A binder at this site has to cover aromatic and aliphatic side chains while accommodating the aspartates scattered among them, so hydrophobic packing and polar pairing must work side by side. The target is hemin/hemoglobin-binding protein 1 from Listeria monocytogenes serovar 1/2a, and the binder is a nanobody. All structures and effects described here are a model's predictions, plausible but untested by experiment.

Target sequence: ALKDGTYSVDYTVIQGDSDSASMANDYFDKPATVTVNGGKSTVSLQVNHSKWITGLWVEGNAVSVTSKNASSDTRKVSFPVSTLSNPVNAKIKVDIDDDDLNYHHEYQIKLRFDEGSAKALAGAVKSSDNNTTTPATKSDSSNKVTNPKSSDSSQMFLYGIIFVATGAGLILLKRRAIFK

Starting nanobody: QVQLVESGGGLVQAGGSLRLSCAASGFTFSKYLMGWYRQAPGKQRELVAAISALGSTNYGDSVKGRFTISRGNAKNTVYLQMNSLSVEDTAVYYCARFGVPFVDPPTPSDVDYWGQGTQVTVSS

Modelled complex:
């Protein structure tokens, strides 16, 4: 269990009925911020394509919206979680009326936090995101030339479009404006 | 008019590789979930792989680790790299456009346009 404090924590959105990643995962920016106070965990994270992602409930409760940014089509949400060591039940509402897309659906999903990825933030959330350079473990300075790509290189090779996900910042930079 | 045209099918020996392409036209390709399904004689059409507009992928259990789906949005094309082929992979392979940006799991009922299909035959 994490000590009281504020942490950067990686996570994956997985399917409601399996351990496989959900395609909804694309709409959840990484990492999350987790604040532990008195053994209670509160998660804050950013949703991209905010116009499409019209609802989010975690453990049955609608999340709190703490900020919105219309120009990037994002919003930050906050919610308590009962645990970080097991997947957390959630529901997402998707509403899209773009071009010839007309899609309206609610999904059962789960949020799977990687507690081992937790990195303590210096007691407070900075006003800027300059600490996202800590993807050190993937840096692979481990034992050979850090190849220009990691084991997730396939995710990065969408014909020059995209880059790899679970490191803070890199995945966030892969948001495509085409969905605004 | 939405069109999906598959190519790259053919006869290949077991253990071999093949790459399928699907050229898409008539819609804003980069916004759509795209996929590959296959159908062997006498069997139901089954998911092979799907790729979301943002690049997330989903694979059928029988092909995980052997097949890779990718997309080239500049070329309006979705690809399927098939490695370590076996006789059980023999089927007609269909390109699919889904009427949704993502779905878990993709099902045939979520597809709004199918290609005509390309035959893949794996010989022993």
């Amino acid at each position: 269990a994490l000590k009281d404090g504020t942490y950067s924590v990686d996570y994956t959105v997985i399917q409601g009925d399996s351990d496989s990643a959900s395609m909804a995962n694309d709409y959840f920016d990484k990492p999350a911020t987790v604040t532990v106070n008195g053994g209670k965990s509160t998660v804050s994270l950013q949703v991209n394509h905010s116009k499409w992602i019209t609802g989010l409930w975690v453990e049955g409760n609608a999340v709190s919206v703490t900020s919105k940014n219309a120009s990037s089509d994002t919003r930050k949400v906050s919610f308590p979680v009962s645990t970080l060591s097991n997947p957390v039940n959630a529901k997402i509402k998707v509403d899209i009326d773009d071009d010839d897309l007309n899609y309206h659906h609610e999904y059962q999903i789960k949020l799977r936090f990687d507690e081992g990825s937790a990195k303590a933030l210096a007691g407070a959330v900075k006003s800027s995101d300059n600490n996202t350079t800590t993807p050190a473990t993937k840096s692979d300075s481990s034992n050979k030339v850090t190849n220009p790509k990691s084991s997730d290189s396939s995710q990065m090779f969408l014909y020059g479009i995209i880059f790899v996900a679970t490191g803070a910042g890199l995945i966030l930079l892969k948001r495509r404006a085409i969905f605004k | 008019q939405v069109q999906l045209v598959e190519s790259g099918g053919g006869l290949v020996q077991a253990g071999g590789s093949l790459r399928l392409s699907c050229a898409a036209s008539g819609f804003t390709f980069s916004k759509y979930l795209m996929g590959w399904y296959r159908q062997a004689p006498g069997k139901q059409r089954e998911l092979v792989a799907a790729i979301s507009a943002l690049g997330s992928t989903n694979y059928g259990d029988s092909v995980k680790g052997r097949f890779t789906i990718s997309r080239g949005n500049a070329k309006n094309t979705v690809y399927l790299q098939m490695n370590s082929l076996s006789v059980e992979d023999t089927a007609v392979y269909y390109c699919a456009r889904f009427g949704v940006p993502f779905v878990d799991p993709p099902t045939p009922s979520d597809v709004d346009y199918w290609g005509q299909g390309t035959q893949v035959t794996v010989s022993s």

Numbering is sequential along each chain, with no antibody scheme. At the start, the binder's CDR3 placed F102 among target M23, A24, Y27, V94 and Y107, while binder D104 hydrogen-bonded to target S22 and the M23 backbone. CDR2 lay along the target helix carrying D26 and Y27, and CDR1 faced the acidic loop at target D99 and D100.

The first variant, I51→W + A53→I + L54→I + V100→W, sharply decreased predicted affinity. In CDR2, L54 had packed against target D26, Y27 and H49, while I51 and A53 made little or no contact. In CDR3, V100 had rested on target Y103. The model could not place this variant reliably, so crowding by three larger side chains is only a guess.

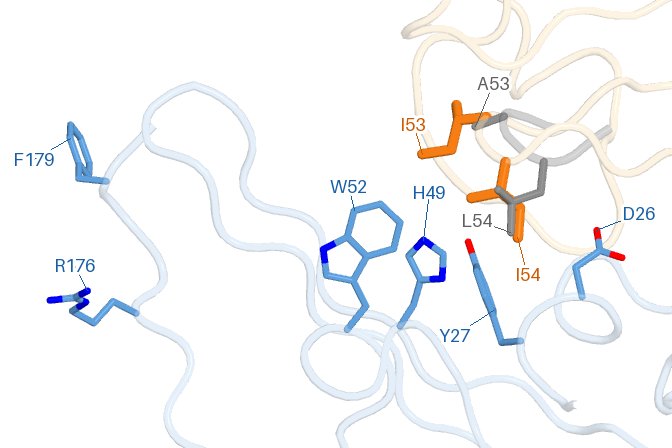
L54→I and A53→I near target D26, Y27, H49 and W52, with old side chains gray, new ones orange and target residues blue. Each close-up shows one of several predicted models, with close polar atoms joined by dashes; a bond that most other predictions lack is treated as absent in the text.

K31→S + L33→M, both in CDR1, was expected to hurt binding. Serine gave up the charge that had paired with target D99, and methionine put a more flexible chain where leucine had met target M23. No dependable pose emerged to show which mattered.

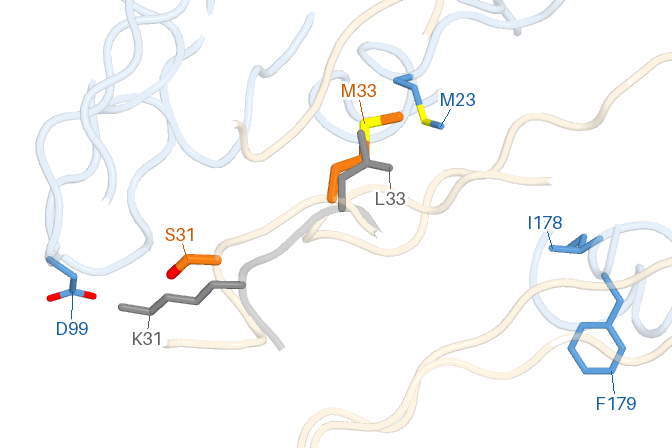
K31→S and L33→M with target M23 and D99.

With G99→L + P101→M in CDR3, the nanobody was predicted to bind more weakly. Position 99 stayed at the fringe. Proline had packed against target W52 and I96, whereas methionine left W52 and lay on I96, L101 and Y103. Binder Y32 and S52 lost their hydrogen bonds to target D100 and D26. Replacing both a glycine and a proline may have reshaped the loop.

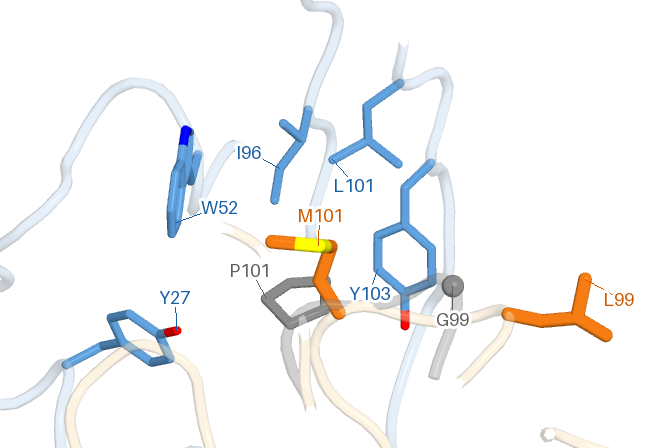
P101→M and G99→L among target W52, I96, L101 and Y103.

N58→K + V100→A greatly increased predicted affinity and replaced the starting nanobody as the best design so far. In CDR2, K58 only grazed target Q15 and M23, as asparagine had, and A100 kept valine's contact with target Y103. The pose shifted, and binder D104 gained a hydrogen bond to target Q15. The smaller alanine might let CDR3 settle better, but neither mutation was tested alone.

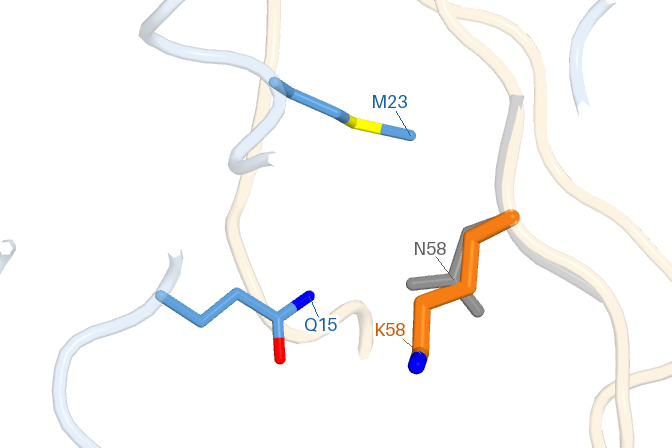
N58→K beside target Q15 and M23, with the old binder overlaid on the new pose.

Adding G99→N + V103→Y probably reduced predicted affinity. N99 skimmed target residues D100 to Y103, and the new tyrosine packed against target Y103 and H105, where valine had made only light contacts. Binder D104 lost its hydrogen bond to the target M23 backbone, so the added packing may have come at a neighbor's expense.

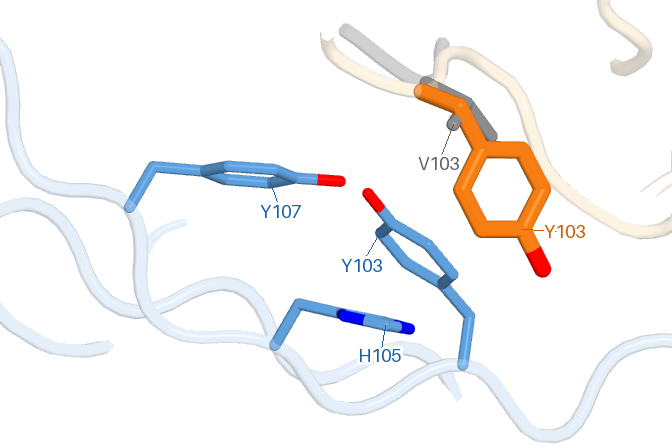
Binder V103→Y with target Y103, H105 and Y107.

K31→S + F102→W left predicted affinity about the same and was not kept. Binder K31 was already marginal in this pose, as was its replacement. Tryptophan retained phenylalanine's partners, reached target I53 and made a backbone hydrogen bond to target Y107, while binder D104 lost its bond to target Q15. The pocket apparently had room for a larger ring.

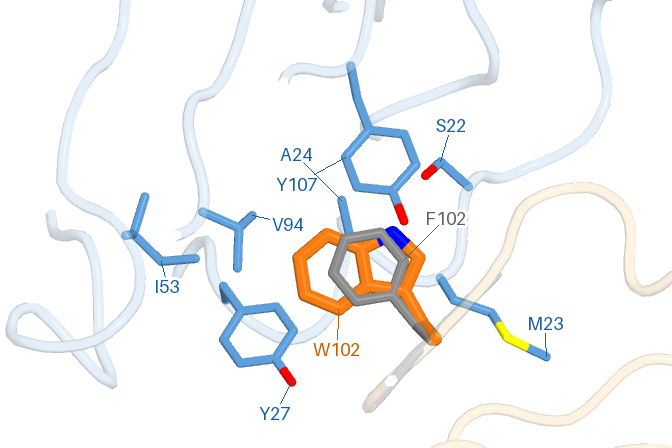
F102→W among target M23, Y27, I53, V94 and Y107, with the old binder overlaid on the new pose.

By the model, K58→N + V103→S was less likely to bind. Both positions touched the target only lightly before and after, but binder L54 came away from target H49, and binder D104 lost its bond to target Q15. The cost seems to have been indirect.

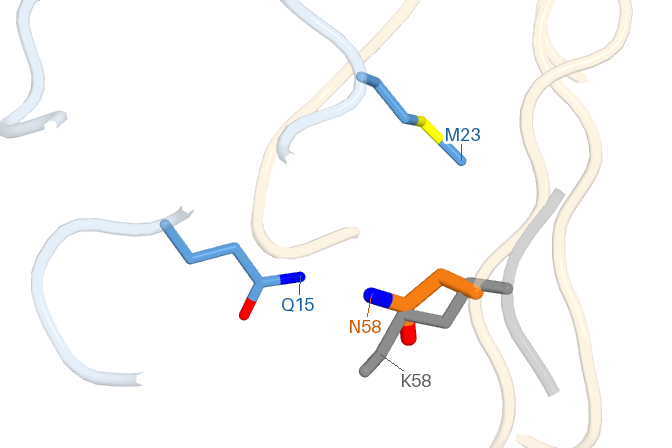
K58→N near target Q15 and M23.

S52→A + G99→N + F102→W + V103→S was predicted to bind more tightly, and all four were carried forward. In CDR2, A52 packed against target M23, a nonpolar partner suited to its methyl group. W102 sat among target M23, A24, Y27 and Y107, while N99 and S103 stayed peripheral. The backbone of binder S56 gained a hydrogen bond to target D26. Only S52→A had not been tried before, but the gain belongs to the combination.

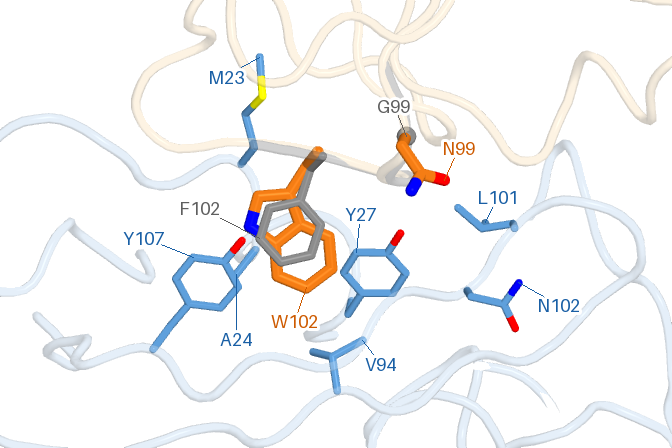
F102→W and G99→N with target M23, Y27, L101, N102 and Y107, the old binder overlaid on the new pose.

Predicted affinity fell steeply with A100→P + P101→G. These CDR3 residues had together covered target W52, I96 and Y103, and the variant had no reliable pose. Moving the rigid proline and leaving a flexible glycine in its place plausibly disrupted that fit.

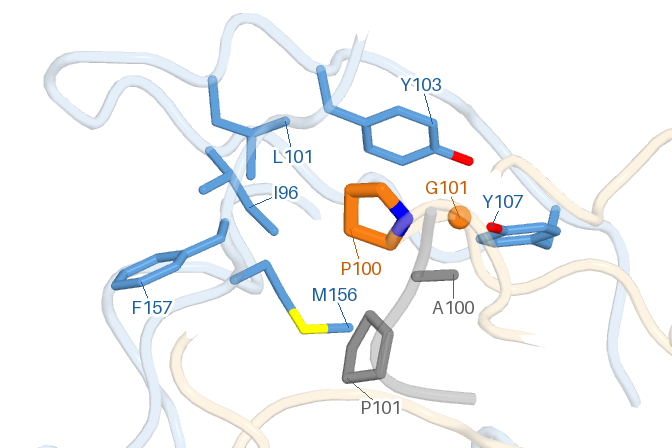
A100→P and P101→G near target I96, L101 and Y103, with the old binder overlaid on the new pose.

S103→I alone was expected to reduce affinity. Serine had just brushed target M23, whereas isoleucine packed against target Y103. Binder K31 moved from target W52 and D98 to D99, and binder Y32 lost its hydrogen bond to the target L101 backbone. As with the earlier tyrosine, pressing on target Y103 from here may have displaced better contacts.

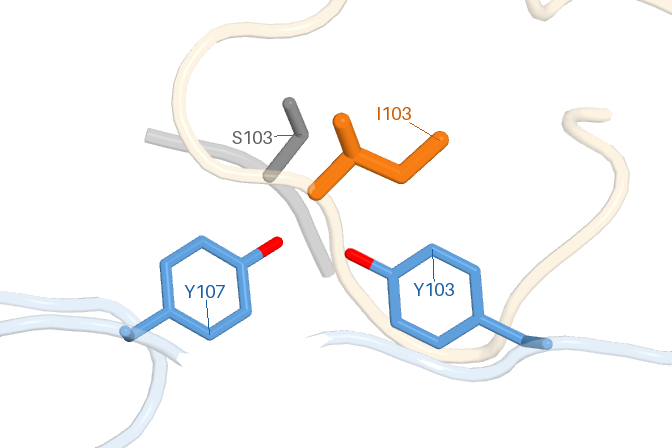
Binder S103→I beside target Y103 and Y107.

K58→Y made no appreciable difference to predicted affinity, so lysine stayed. Lysine had hardly touched target M23. Tyrosine packed against target Y159 and F163 and hydrogen-bonded to the backbone of Y159 and G160. These contacts with the target's hydrophobic C-terminal stretch, outside the main site, brought no net benefit.

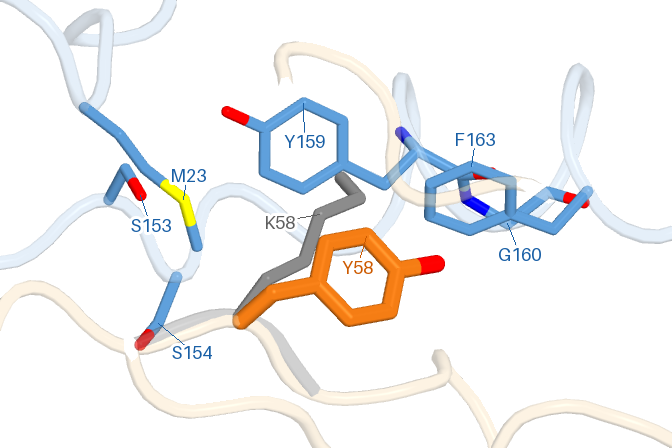
K58→Y with target M23, Y159, G160 and F163, the old binder overlaid on the new pose.

The model judged Y32→E + L33→V + T57→F + N99→F far less likely to bind. Binder Y32 had lain against target D100 and L101, and L33 against target M23, while the other two were peripheral. Glutamate beside an acidic loop invites repulsion, but with four mutations and no trustworthy pose, that remains an inference.

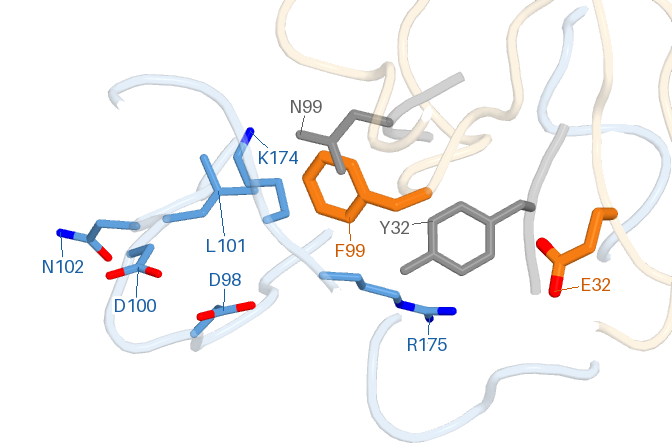
N99→F and Y32→E near target D98, D100, L101 and N102.

L54→R was predicted to bind much more weakly. Arginine still packed against target D26 and Y27, but exchanged leucine's packing on target H49 for hydrogen bonds to N48 and H49. Binder K31 also left target W52 and D98 for D99. Despite the nearby aspartate, this spot appears to suit leucine's shape better than a long, charged chain that is costly to desolvate.

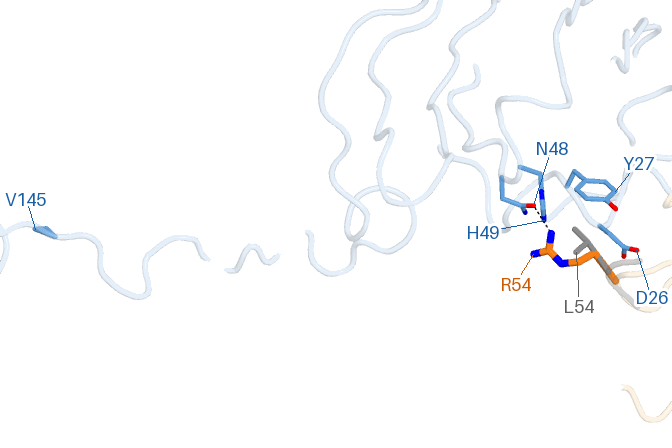
L54→R among target D26, Y27, N48 and H49.

With S30→F + K58→F, predicted affinity was essentially unchanged, and neither was kept. Position 30 in CDR1 had no stable contact either way, and F58 only grazed target M23, as lysine had. Neither ring found much to cover.

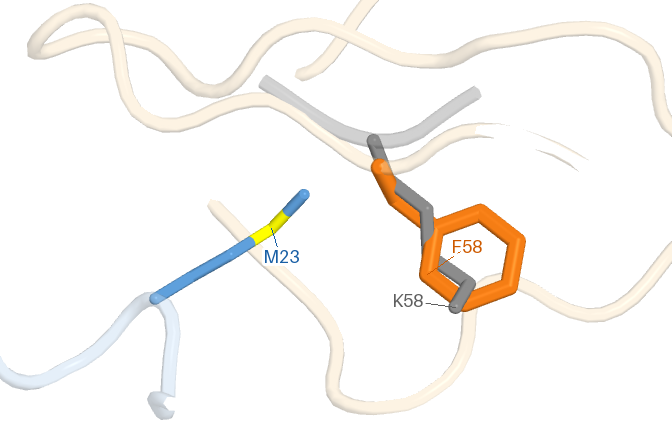
K58→F beside target M23.

A52→S + K58→Y + A100→V + W102→F was expected to hurt binding badly. The three restored starting residues made familiar contacts: S52 with target D26 and M23, V100 with target Y103, and F102 in its pocket. Y58 stayed marginal. However, binder P101 lost target W52, and binder Y32 lost its bond to target L101. Since K58→Y alone had been neutral, the reversions are the likelier cause.

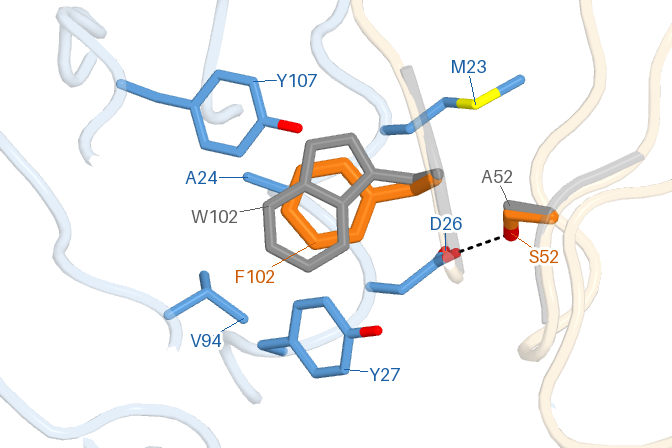
W102→F and A52→S with target M23, D26, Y27 and Y107, the old binder overlaid on the new pose.

P105→N was expected to enhance affinity and became part of the best design so far. Neither residue at this CDR3 position held a steady contact with the target, so contacts do not explain the gain. The pose shifted, perhaps because removing proline let the loop relax.

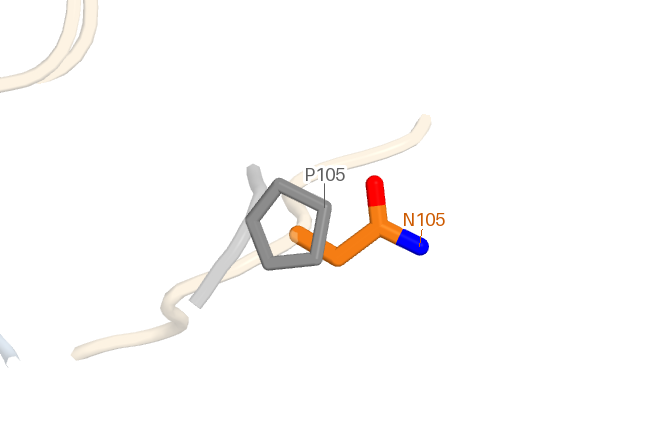
P105→N, with no target residue close enough to be drawn.

K31→S by itself left predicted affinity about level and was not adopted. Serine kept the contact with target W52 but lost lysine's salt bridge to target D98. That ion pair seems dispensable, which also hints that L33→M contributed to the earlier CDR1 loss, although the background differed.

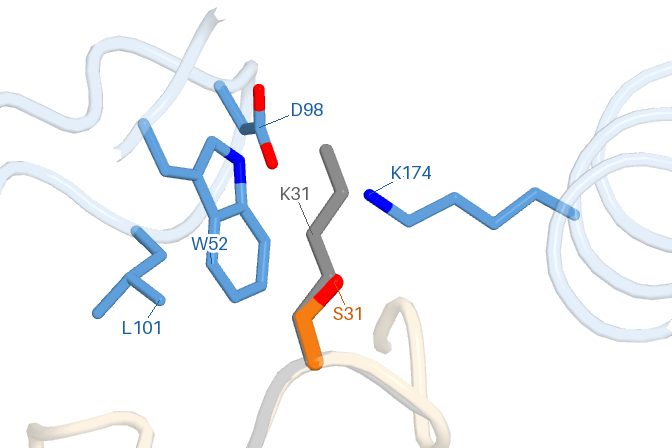
K31→S near target W52, D98 and L101, with the old binder overlaid on the new pose.

A52→W + Y113→Q brought a large decrease in predicted affinity. Tryptophan touched target M23, as alanine had, but binder L33 lost M23 and binder S56 lost its backbone bond to target D26. Crowding by the indole is a reasonable reading. Position 113 in CDR3 made no stable contact, though an indirect effect cannot be excluded.

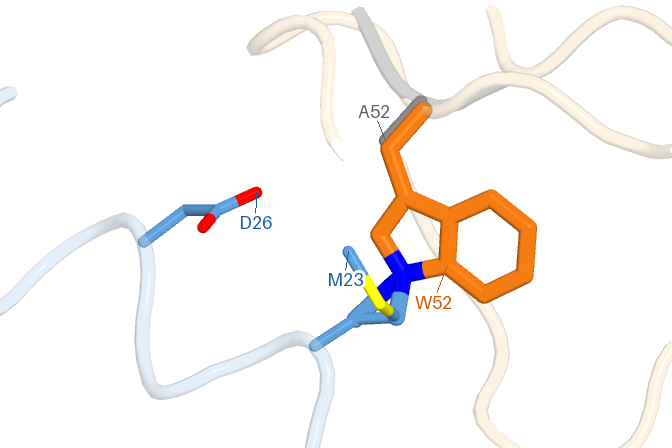
Binder A52→W beside target M23 and D26, with the old binder overlaid on the new pose.

L33→F + S103→Y was predicted to bind about as tightly as the best design so far and was not kept. F33 took over leucine's contact with target M23, while binder A52 lost its own. The new tyrosine left serine's light contact with target M23 for K180 at the target's C-terminus, and avoiding target Y103 may explain why its bulk was tolerated.

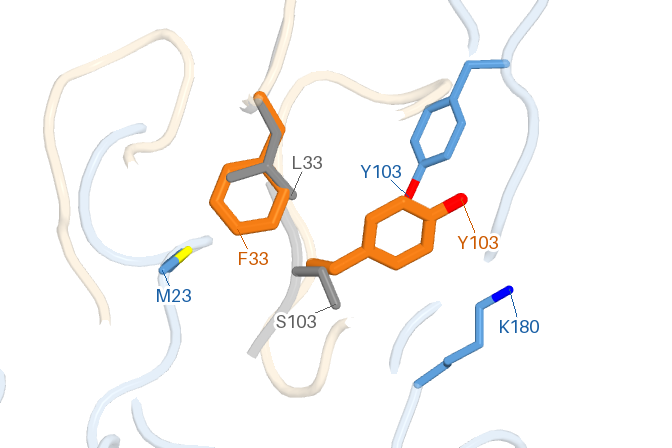
Binder S103→Y and L33→F with target M23, Y103 and K180, the old binder overlaid on the new pose.

The best design overall carried S52→A + N58→K + G99→N + V100→A + F102→W + V103→S + P105→N. It had a confidently modelled interface and was predicted to bind far more tightly than the starting nanobody.

Final sequence: QVQLVESGGGLVQAGGSLRLSCAASGFTFSKYLMGWYRQAPGKQRELVAAIAALGSTKYGDSVKGRFTISRGNAKNTVYLQMNSLSVEDTAVYYCARFNAPWSDNPTPSDVDYWGQGTQVTVSS

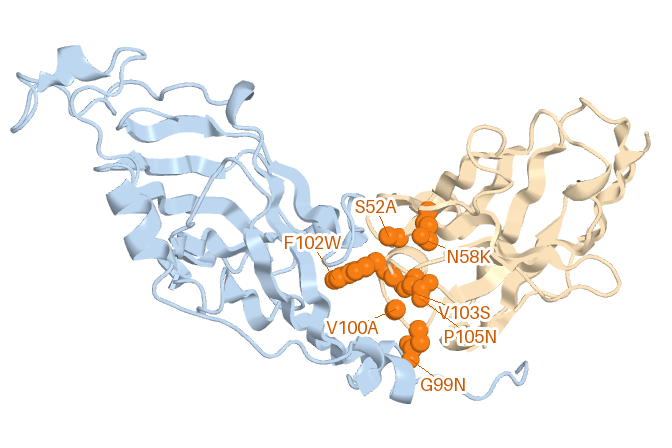
The final complex, with the target pale blue, the binder pale orange and side chains that differ from the start as orange spheres.

The predictions favor a hydrophobic center built on CDR3: an aromatic residue at binder 102 among target M23, A24, Y27 and Y107, proline at 101 against target W52, I96 and Y103, and alanine at 100 on target Y103. Along the target helix, they favor a small residue at binder 52 and leucine or phenylalanine at 33, both facing target M23, plus leucine at 54 against target D26, Y27 and H49. Binder S56 and D104, never varied, supply hydrogen bonds to target D26 and S22, and binder Y32 covers target D100 and L101.

The model also prefers asparagine to proline at binder 105 and serine to isoleucine at 103, while tolerating serine at 31 and aromatics at 58. It argues against arginine at 54 and against bulk at 103 that presses on target Y103. Less certainly, because these mutations came in groups, it disfavors tryptophan at 52, an acid at 32 and removal of the proline at 101.